# A nanobody against the helical face of a FlgN family protein

The nanobody covered a mostly helical surface of a FlgN family protein from Caldalkalibacillus, where hydrophobic side chains lay among glutamines and charged residues. All structures and binding outcomes here were predicted, and none was measured.

Target sequence: METHRELLQRLYAETCRIREQLARVHEDMNRNDPAVVEQLQAAVEARGHTIAKLQNLQQEGSLAWTGEEKELLARLREWEPELNERLRSLYTAFARQLQKLNQGKQAAHKYQQPYAAIYTDGTYIDKRK

Starting nanobody: QVQLVESGGGLVQAGGSLRLSCAASGNIFGVNIMGWYRQTPGSQRELVATIIALGFFRAGNTNYVDSVKGRFTISGDNAKNTVYLQMSSLKPEDTAVYYCNLRLLTLLPDFGHQYWGQGTQVTVSS

Here is the predicted structure of the unmutated complex.
Amino acid sequence: METHRELLQRLYAETCRIREQLARVHEDMNRNDPAVVEQLQAAVEARGHTIAKLQNLQQEGSLAWTGEEKELLARLREWEPELNERLRSLYTAFARQLQKLNQGKQAAHKYQQPYAAIYTDGTYIDKRK
Amino acid sequence: QVQLVESGGGLVQAGGSLRLSCAASGNIFGVNIMGWYRQTPGSQRELVATIIALGFFRAGNTNYVDSVKGRFTISGDNAKNTVYLQMSSLKPEDTAVYYCNLRLLTLLPDFGHQYWGQGTQVTVSS
């Protein structure tokens, strides 16, 4: 139904939106408005679906780009490595921070054991980190 | 070049549980969709569940075929490039070979690739 030109234009708009949103998101989770992070998550998922549709067309052998479309695609591909690295860095940072939260919960359970006075991890979520 | 290795299949009685794992190796950083399909002899592969493999502070969006909703749960561990399918309340009609699938979604090269595992057998006896 959708043409490859329509998908490419959507991909461009989605990519520009993500690049702008990434500039507003900090790797320290406590510094972010949760709504901003949720919007970035939704935009990344939407872009992924657009790429999946283009992947389907490529596999069917039905993509033929005009000169204008090739230029747009080249610009998108020029941005791709930095975009992926920034997303990877952000996801890795968030995963580590979430893991520290889980470790704090596990330490609290150990504190309730009969000899909890000898178990001290001391780790708490530091809102300033 | 991406490889997918499924594990966790086996024989279980109706009402039982199994947990399938799919470990991906290779360069798969970036946005991707992973999922599970199943197939019985003489039929085409059926989608069971999918998950977006990268998320921020919440799990990525999941999707399930109606016949497994409430019984199966897909989850991911991005640090290990692994997805899991927790199967509960298993029925004889869940008997199939279960295949892991990864859709690597990238602009380089082309628009990525789709990869399949070799499958793991799940058999649910009545």

Numbering runs sequentially along each chain, without an antibody scheme. Every edit was made in the binder, on the best design up to that point, called the parent sequence.

## The CDR2 and CDR3 contact patches

In the R58S and L107Y design, predicted recognition of the target was far poorer than in the parent sequence. Binder Arg58 had formed salt bridges with target Glu38 and Glu45, while binder Leu107 had rested against target Leu11, Ile51, Leu76 and Glu80. No reliable pose emerged, so lost charge and added bulk could not be told apart as causes.

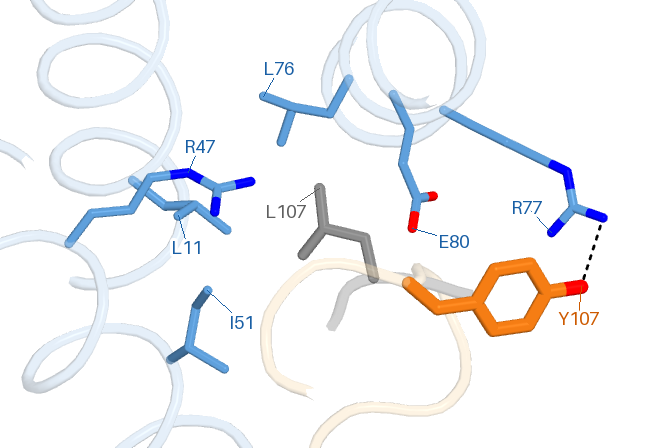
L107Y near target Leu11, Ile51 and Leu76, with the old side chain gray, the new one orange and target residues blue. These views use one predicted model apiece and draw its polar contacts as dashes; the text follows the consensus of the predictions, so the two can differ.

Computationally, the binder carrying F56L and F111H bound very unfavorably compared with the parent sequence. Binder Phe56 had nestled among target Leu40, Gln41, Leu90, Tyr91 and Phe94, and binder Phe111 against target Leu54, Gln55, Leu63, Trp65 and Leu73. The complex could not be modelled confidently, perhaps because both replacements offered less hydrophobic surface.

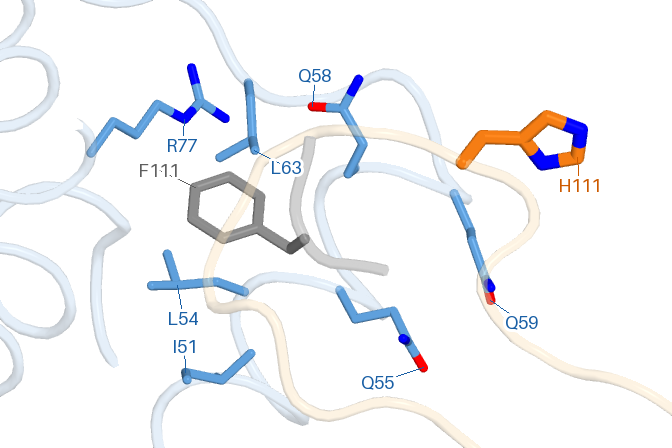
F111H, laid onto the earlier design's pose, near target Leu54, Gln55 and Leu63.

With F56P and L107G, the binder was expected to bind less tightly. Binder Pro56 touched target Tyr91, Phe94 and Ala95 but lost Leu40, Leu90 and the backbone hydrogen bond to Gln41. Binder Gly107, lacking a side chain, only grazed target Glu80. Both patches probably ended up underfilled.

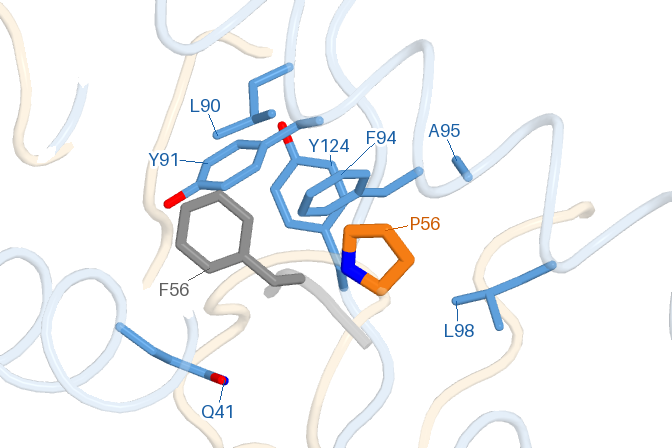
F56P beside target Tyr91, Phe94 and Ala95.

In the T106L and Q114Y design, predicted recognition fell far below that of the parent sequence. Binder Thr106 had only brushed target Ile51, Glu80 and Asn84, and binder Gln114 had done the same at target Gln55 and Gln59. No dependable pose was found, which such faint contacts did not explain.

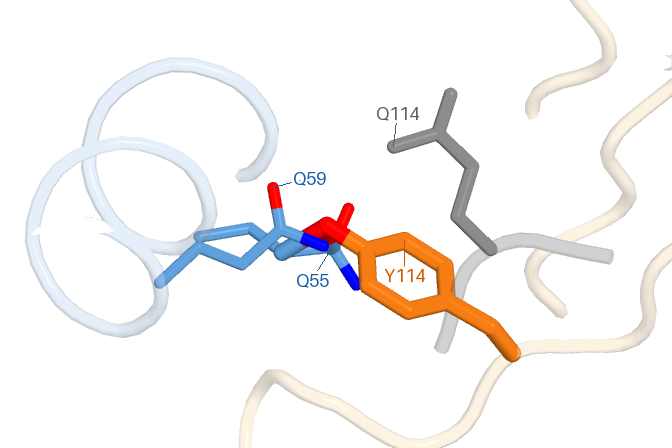
Q114Y near target Gln55 and Gln59.

## Around target Val37, Glu45 and Tyr91

Computationally, the design carrying F57L and P109D bound favorably compared with the parent sequence. Binder Phe57 had touched only target Val37; in a shifted pose, Leu57 also reached Phe94 and Ile118. Binder position 109 made no lasting contact as either proline or aspartate. Leucine may have fitted the hydrophobic patch better, although a change in CDR3 shape could also have contributed. Both edits were carried forward.

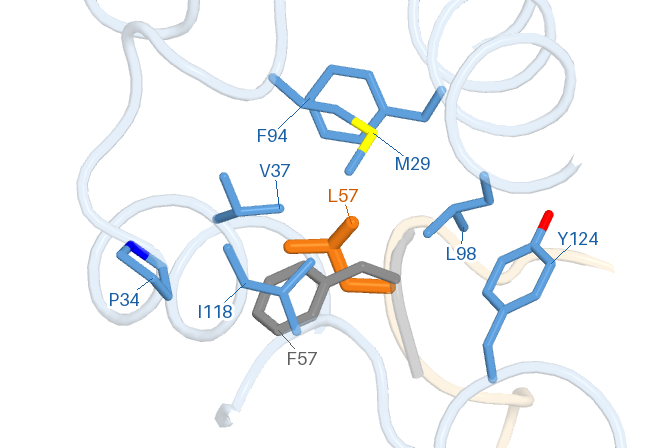
F57L among target Val37, Phe94 and Ile118.

With I52E, the binder was expected to bind more tightly. Binder Ile52 had leaned on target Glu45, whereas Glu52 lay against target His49 and hydrogen-bonded to it. The pose moved, bringing binder Phe29 against target Leu87, Arg88 and Tyr91. These gains apparently outweighed having a like charge close to Glu45, and the edit joined the parent sequence.

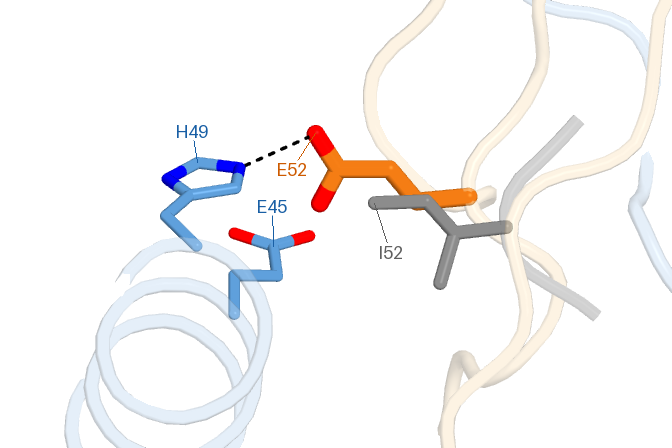
I52E beside target Glu45 and His49.

In the F56P and R58K design, modelled recognition was poorer than in the parent sequence. Binder Pro56 retained only target Tyr91 from the phenylalanine's cluster. Binder Lys58 kept the salt bridge to target Glu45 but lost the one to Glu38, along with the backbone hydrogen bond to Gln41. Keeping the positive charge did not preserve arginine's network, though the proline could equally have caused the decline.

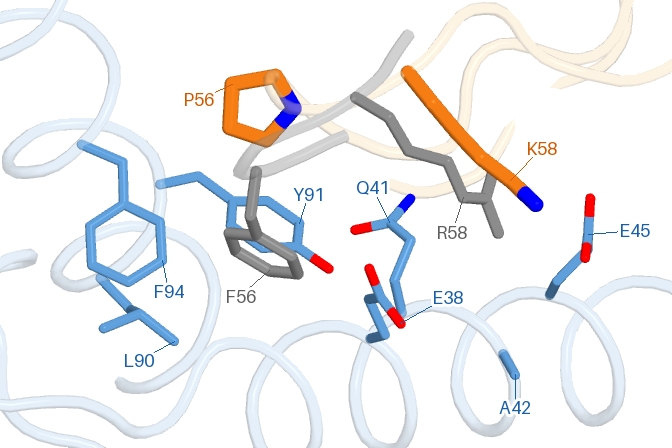
F56P and R58K with target Glu38, Gln41, Glu45 and Tyr91.

Computationally, the binder carrying F29Y bound comparably to the parent sequence, which was retained. In CDR1, Phe29 had lain against target Leu87, Arg88 and Tyr91, while Tyr29, in a shifted pose, scarcely reached target Asn84. This suggested that the CDR1 packing was dispensable.

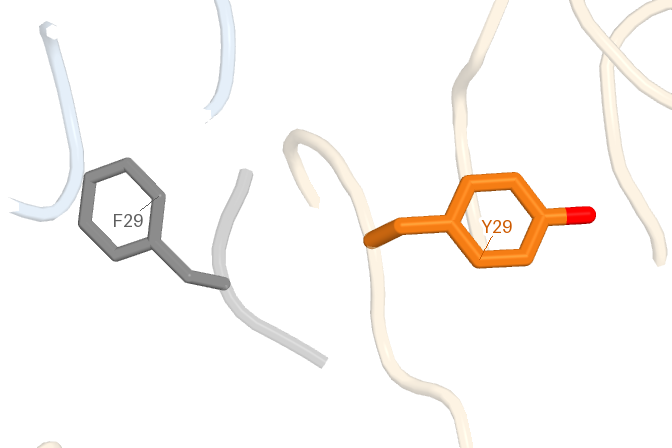
F29Y, with the old binder laid onto the new pose and no target residue close enough to be drawn.

## Around target Gln41 and Gln55

With T106R and F111W, the binder was expected to bind less tightly. Binder Thr106 had by now formed a hydrogen bond to target Glu80, and Arg106 merely skimmed that residue without making a salt bridge. Binder Trp111 kept target Leu54, Gln55 and Leu73 and added Gln58, but lost Trp65 and the backbone hydrogen bond to Gln55. Either larger side chain may have unseated the loop.

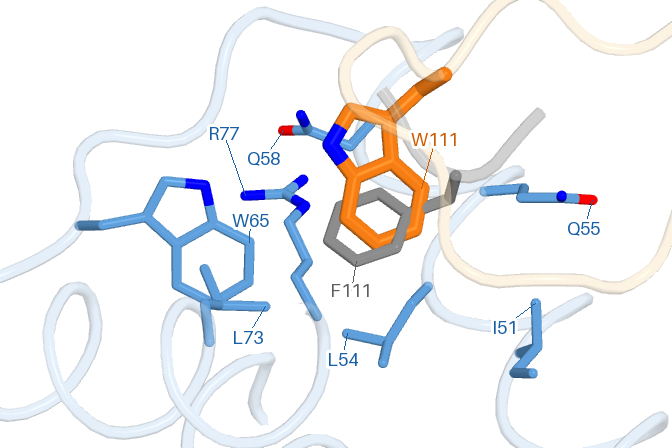
F111W near target Leu54, Gln55, Gln58 and Leu73.

In the G55A and H113Y design, predicted recognition was improved over the parent sequence. Binder Ala55, like the glycine, made only glancing contact with target Gln41 and Tyr91. Binder His113 had hardly touched target Gln55, but Tyr113 lay against Gln55 and Gln59 and hydrogen-bonded to the latter. A longer ring with a hydroxyl plausibly suited these amides, though alanine might also have steadied CDR2. Both edits were carried forward.

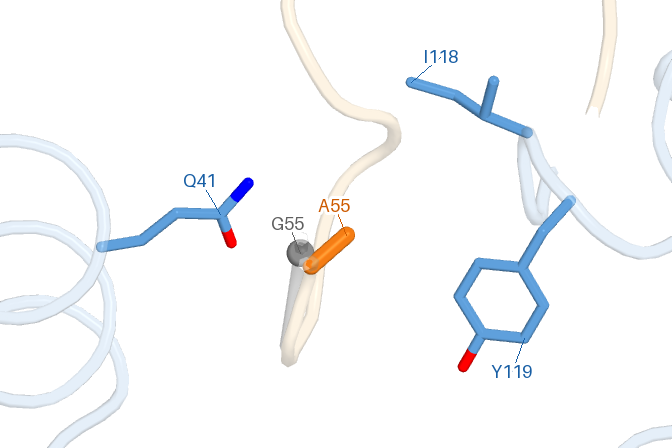
G55A near target Gln41, Ile118 and Tyr119.

Computationally, the design carrying L54I and R58L bound unfavorably compared with the parent sequence. Binder Ile54 kept target Leu87 and Tyr91 and added Val44. Binder Leu58 gave up both salt bridges and instead met target Tyr119 through packing and a backbone hydrogen bond. Binder Phe56 also lost target Gln41. The new contacts seemingly did not make up for the lost polar network.

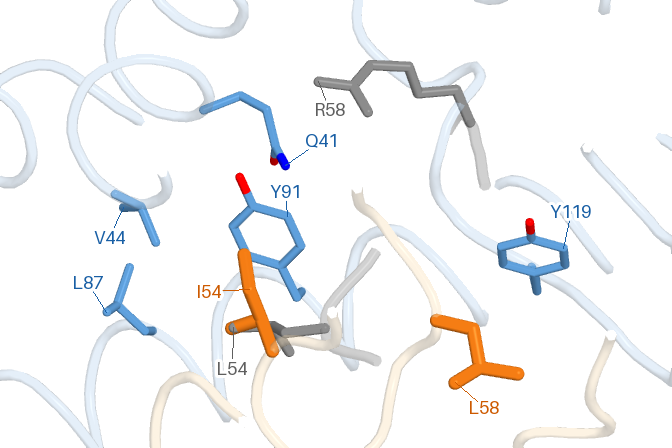
R58L and L54I, with the old binder laid onto the new pose, near target Gln41, Val44, Leu87, Tyr91 and Tyr119.

With R58Y and Y113I, the binder was expected to bind far less tightly. Binder Tyr58 lost the salt bridges and only brushed target Ala117, while binder Ile113 lost target Gln59 and scarcely met Gln55. In the shifted pose, binder Glu52 and Leu57 also shed packing contacts. Removing polar partners from both loops probably loosened the whole interface.

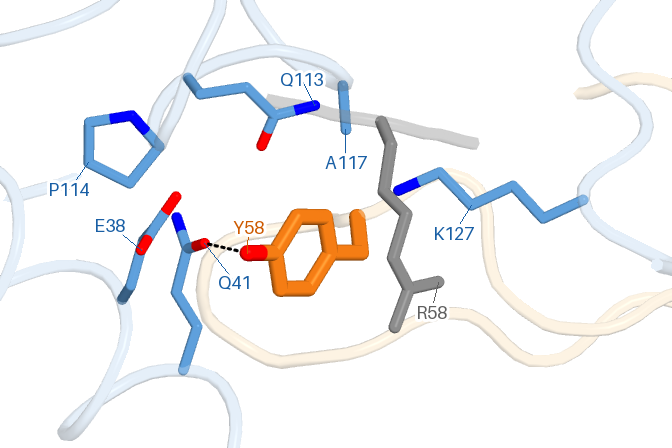
R58Y, with the old binder laid onto the new pose, shown with target Glu38, Gln41 and Ala117.

## CDR3 between target Ala52 and Glu80

In the L104N and L105M design, predicted recognition was far poorer than in the parent sequence. Binder Leu104 had hydrogen-bonded to target Gln55 through its backbone, and binder Leu105 had covered target Gly48 and Ala52. No trustworthy pose resulted. The leucines may have shaped the loop against this flat stretch of helix, but neither was tested alone.

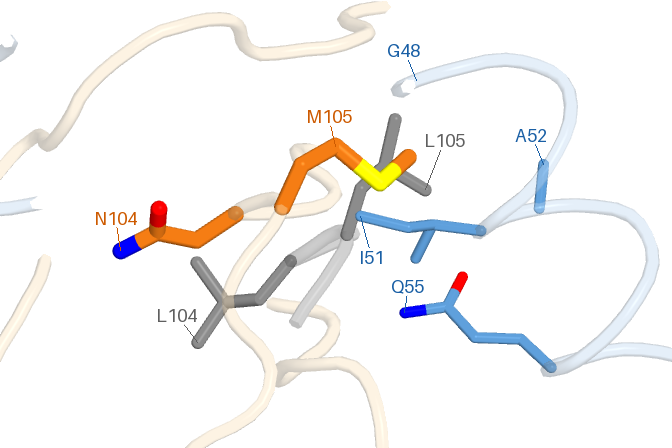
L105M and L104N near target Gly48, Ala52 and Gln55.

Computationally, the binder carrying R103H and L108A bound unfavorably compared with the parent sequence. Binder Arg103 had hydrogen-bonded to target Gln55, Asn56 and the Ala52 backbone, of which His103 kept only Gln55. Binder Leu108 had spanned target Arg77, Glu80 and Pro81, whereas Ala108 just grazed Glu80. Binder Asp110 also lost its salt bridge to target Arg77. Both replacements appeared too short.

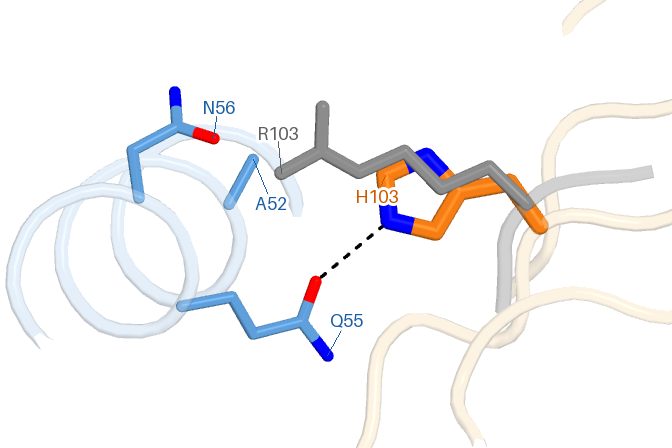
R103H beside target Ala52, Gln55 and Asn56.

With L107F, the binder was expected to bind much less tightly. Binder Leu107 had touched target Leu11, Ile51, Leu73, Leu76 and Arg77, with backbone hydrogen bonds to Arg77 and Glu80. Phe107 kept only Ile51 and Leu73, and the neighboring binder Thr106 lost its bond to Glu80. This lone edit suggested a pocket shaped for leucine, consistent with the poor designs containing tyrosine or glycine there.

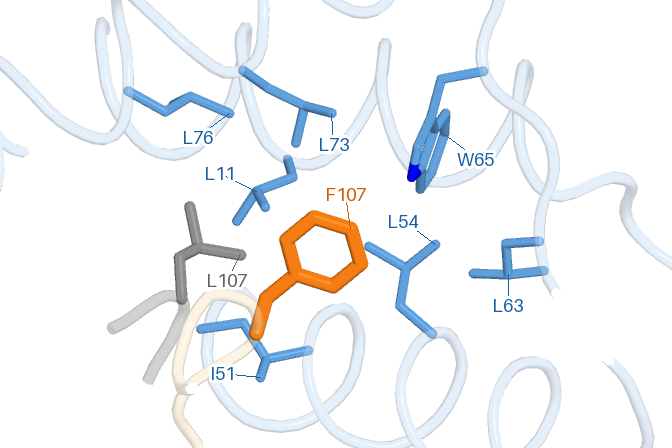
L107F among target Leu11, Ile51, Leu73 and Leu76.

## The whole interface

The best design combined I52E, G55A, F57L, P109D and H113Y. It was predicted to bind far better than the starting nanobody, with a confidently modelled interface.

Final sequence: QVQLVESGGGLVQAGGSLRLSCAASGNIFGVNIMGWYRQTPGSQRELVATIEALAFLRAGNTNYVDSVKGRFTISGDNAKNTVYLQMSSLKPEDTAVYYCNLRLLTLLDDFGYQYWGQGTQVTVSS

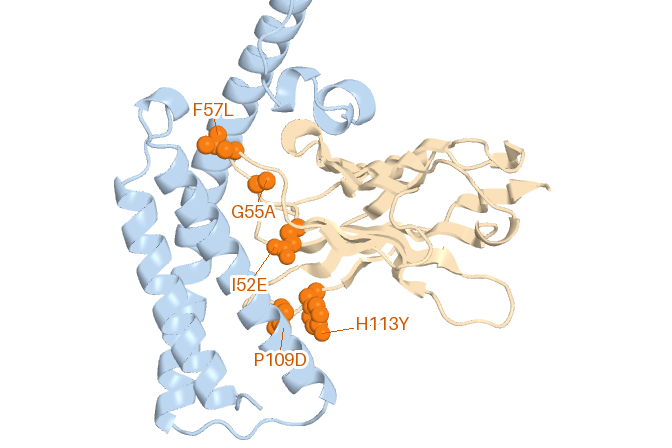
The final complex, with the target pale blue, the binder pale orange and side chains that differ from the start as orange spheres.

The predictions favored filling two hydrophobic patches: binder Leu107 in the pocket around target Leu11, Ile51 and Leu76, and binder Phe56 and Leu57 around target Val37, Tyr91 and Phe94. Binder Leu105 and Leu108 added packing beside the pocket.

They also favored polar side chains with enough reach: binder Arg58 for target Glu38 and Glu45, Glu52 for target His49, Arg103 for target Gln55 and Asn56, and Tyr113 for target Gln59. Binder position 29 accepted either phenylalanine or tyrosine.

The clearest thing to avoid was an aromatic ring at binder position 107. Designs that replaced binder Phe56, Arg58, Thr106 or Phe111, or shortened Arg103 and Leu108, also fared worse in the predictions, although that evidence came entirely from paired edits.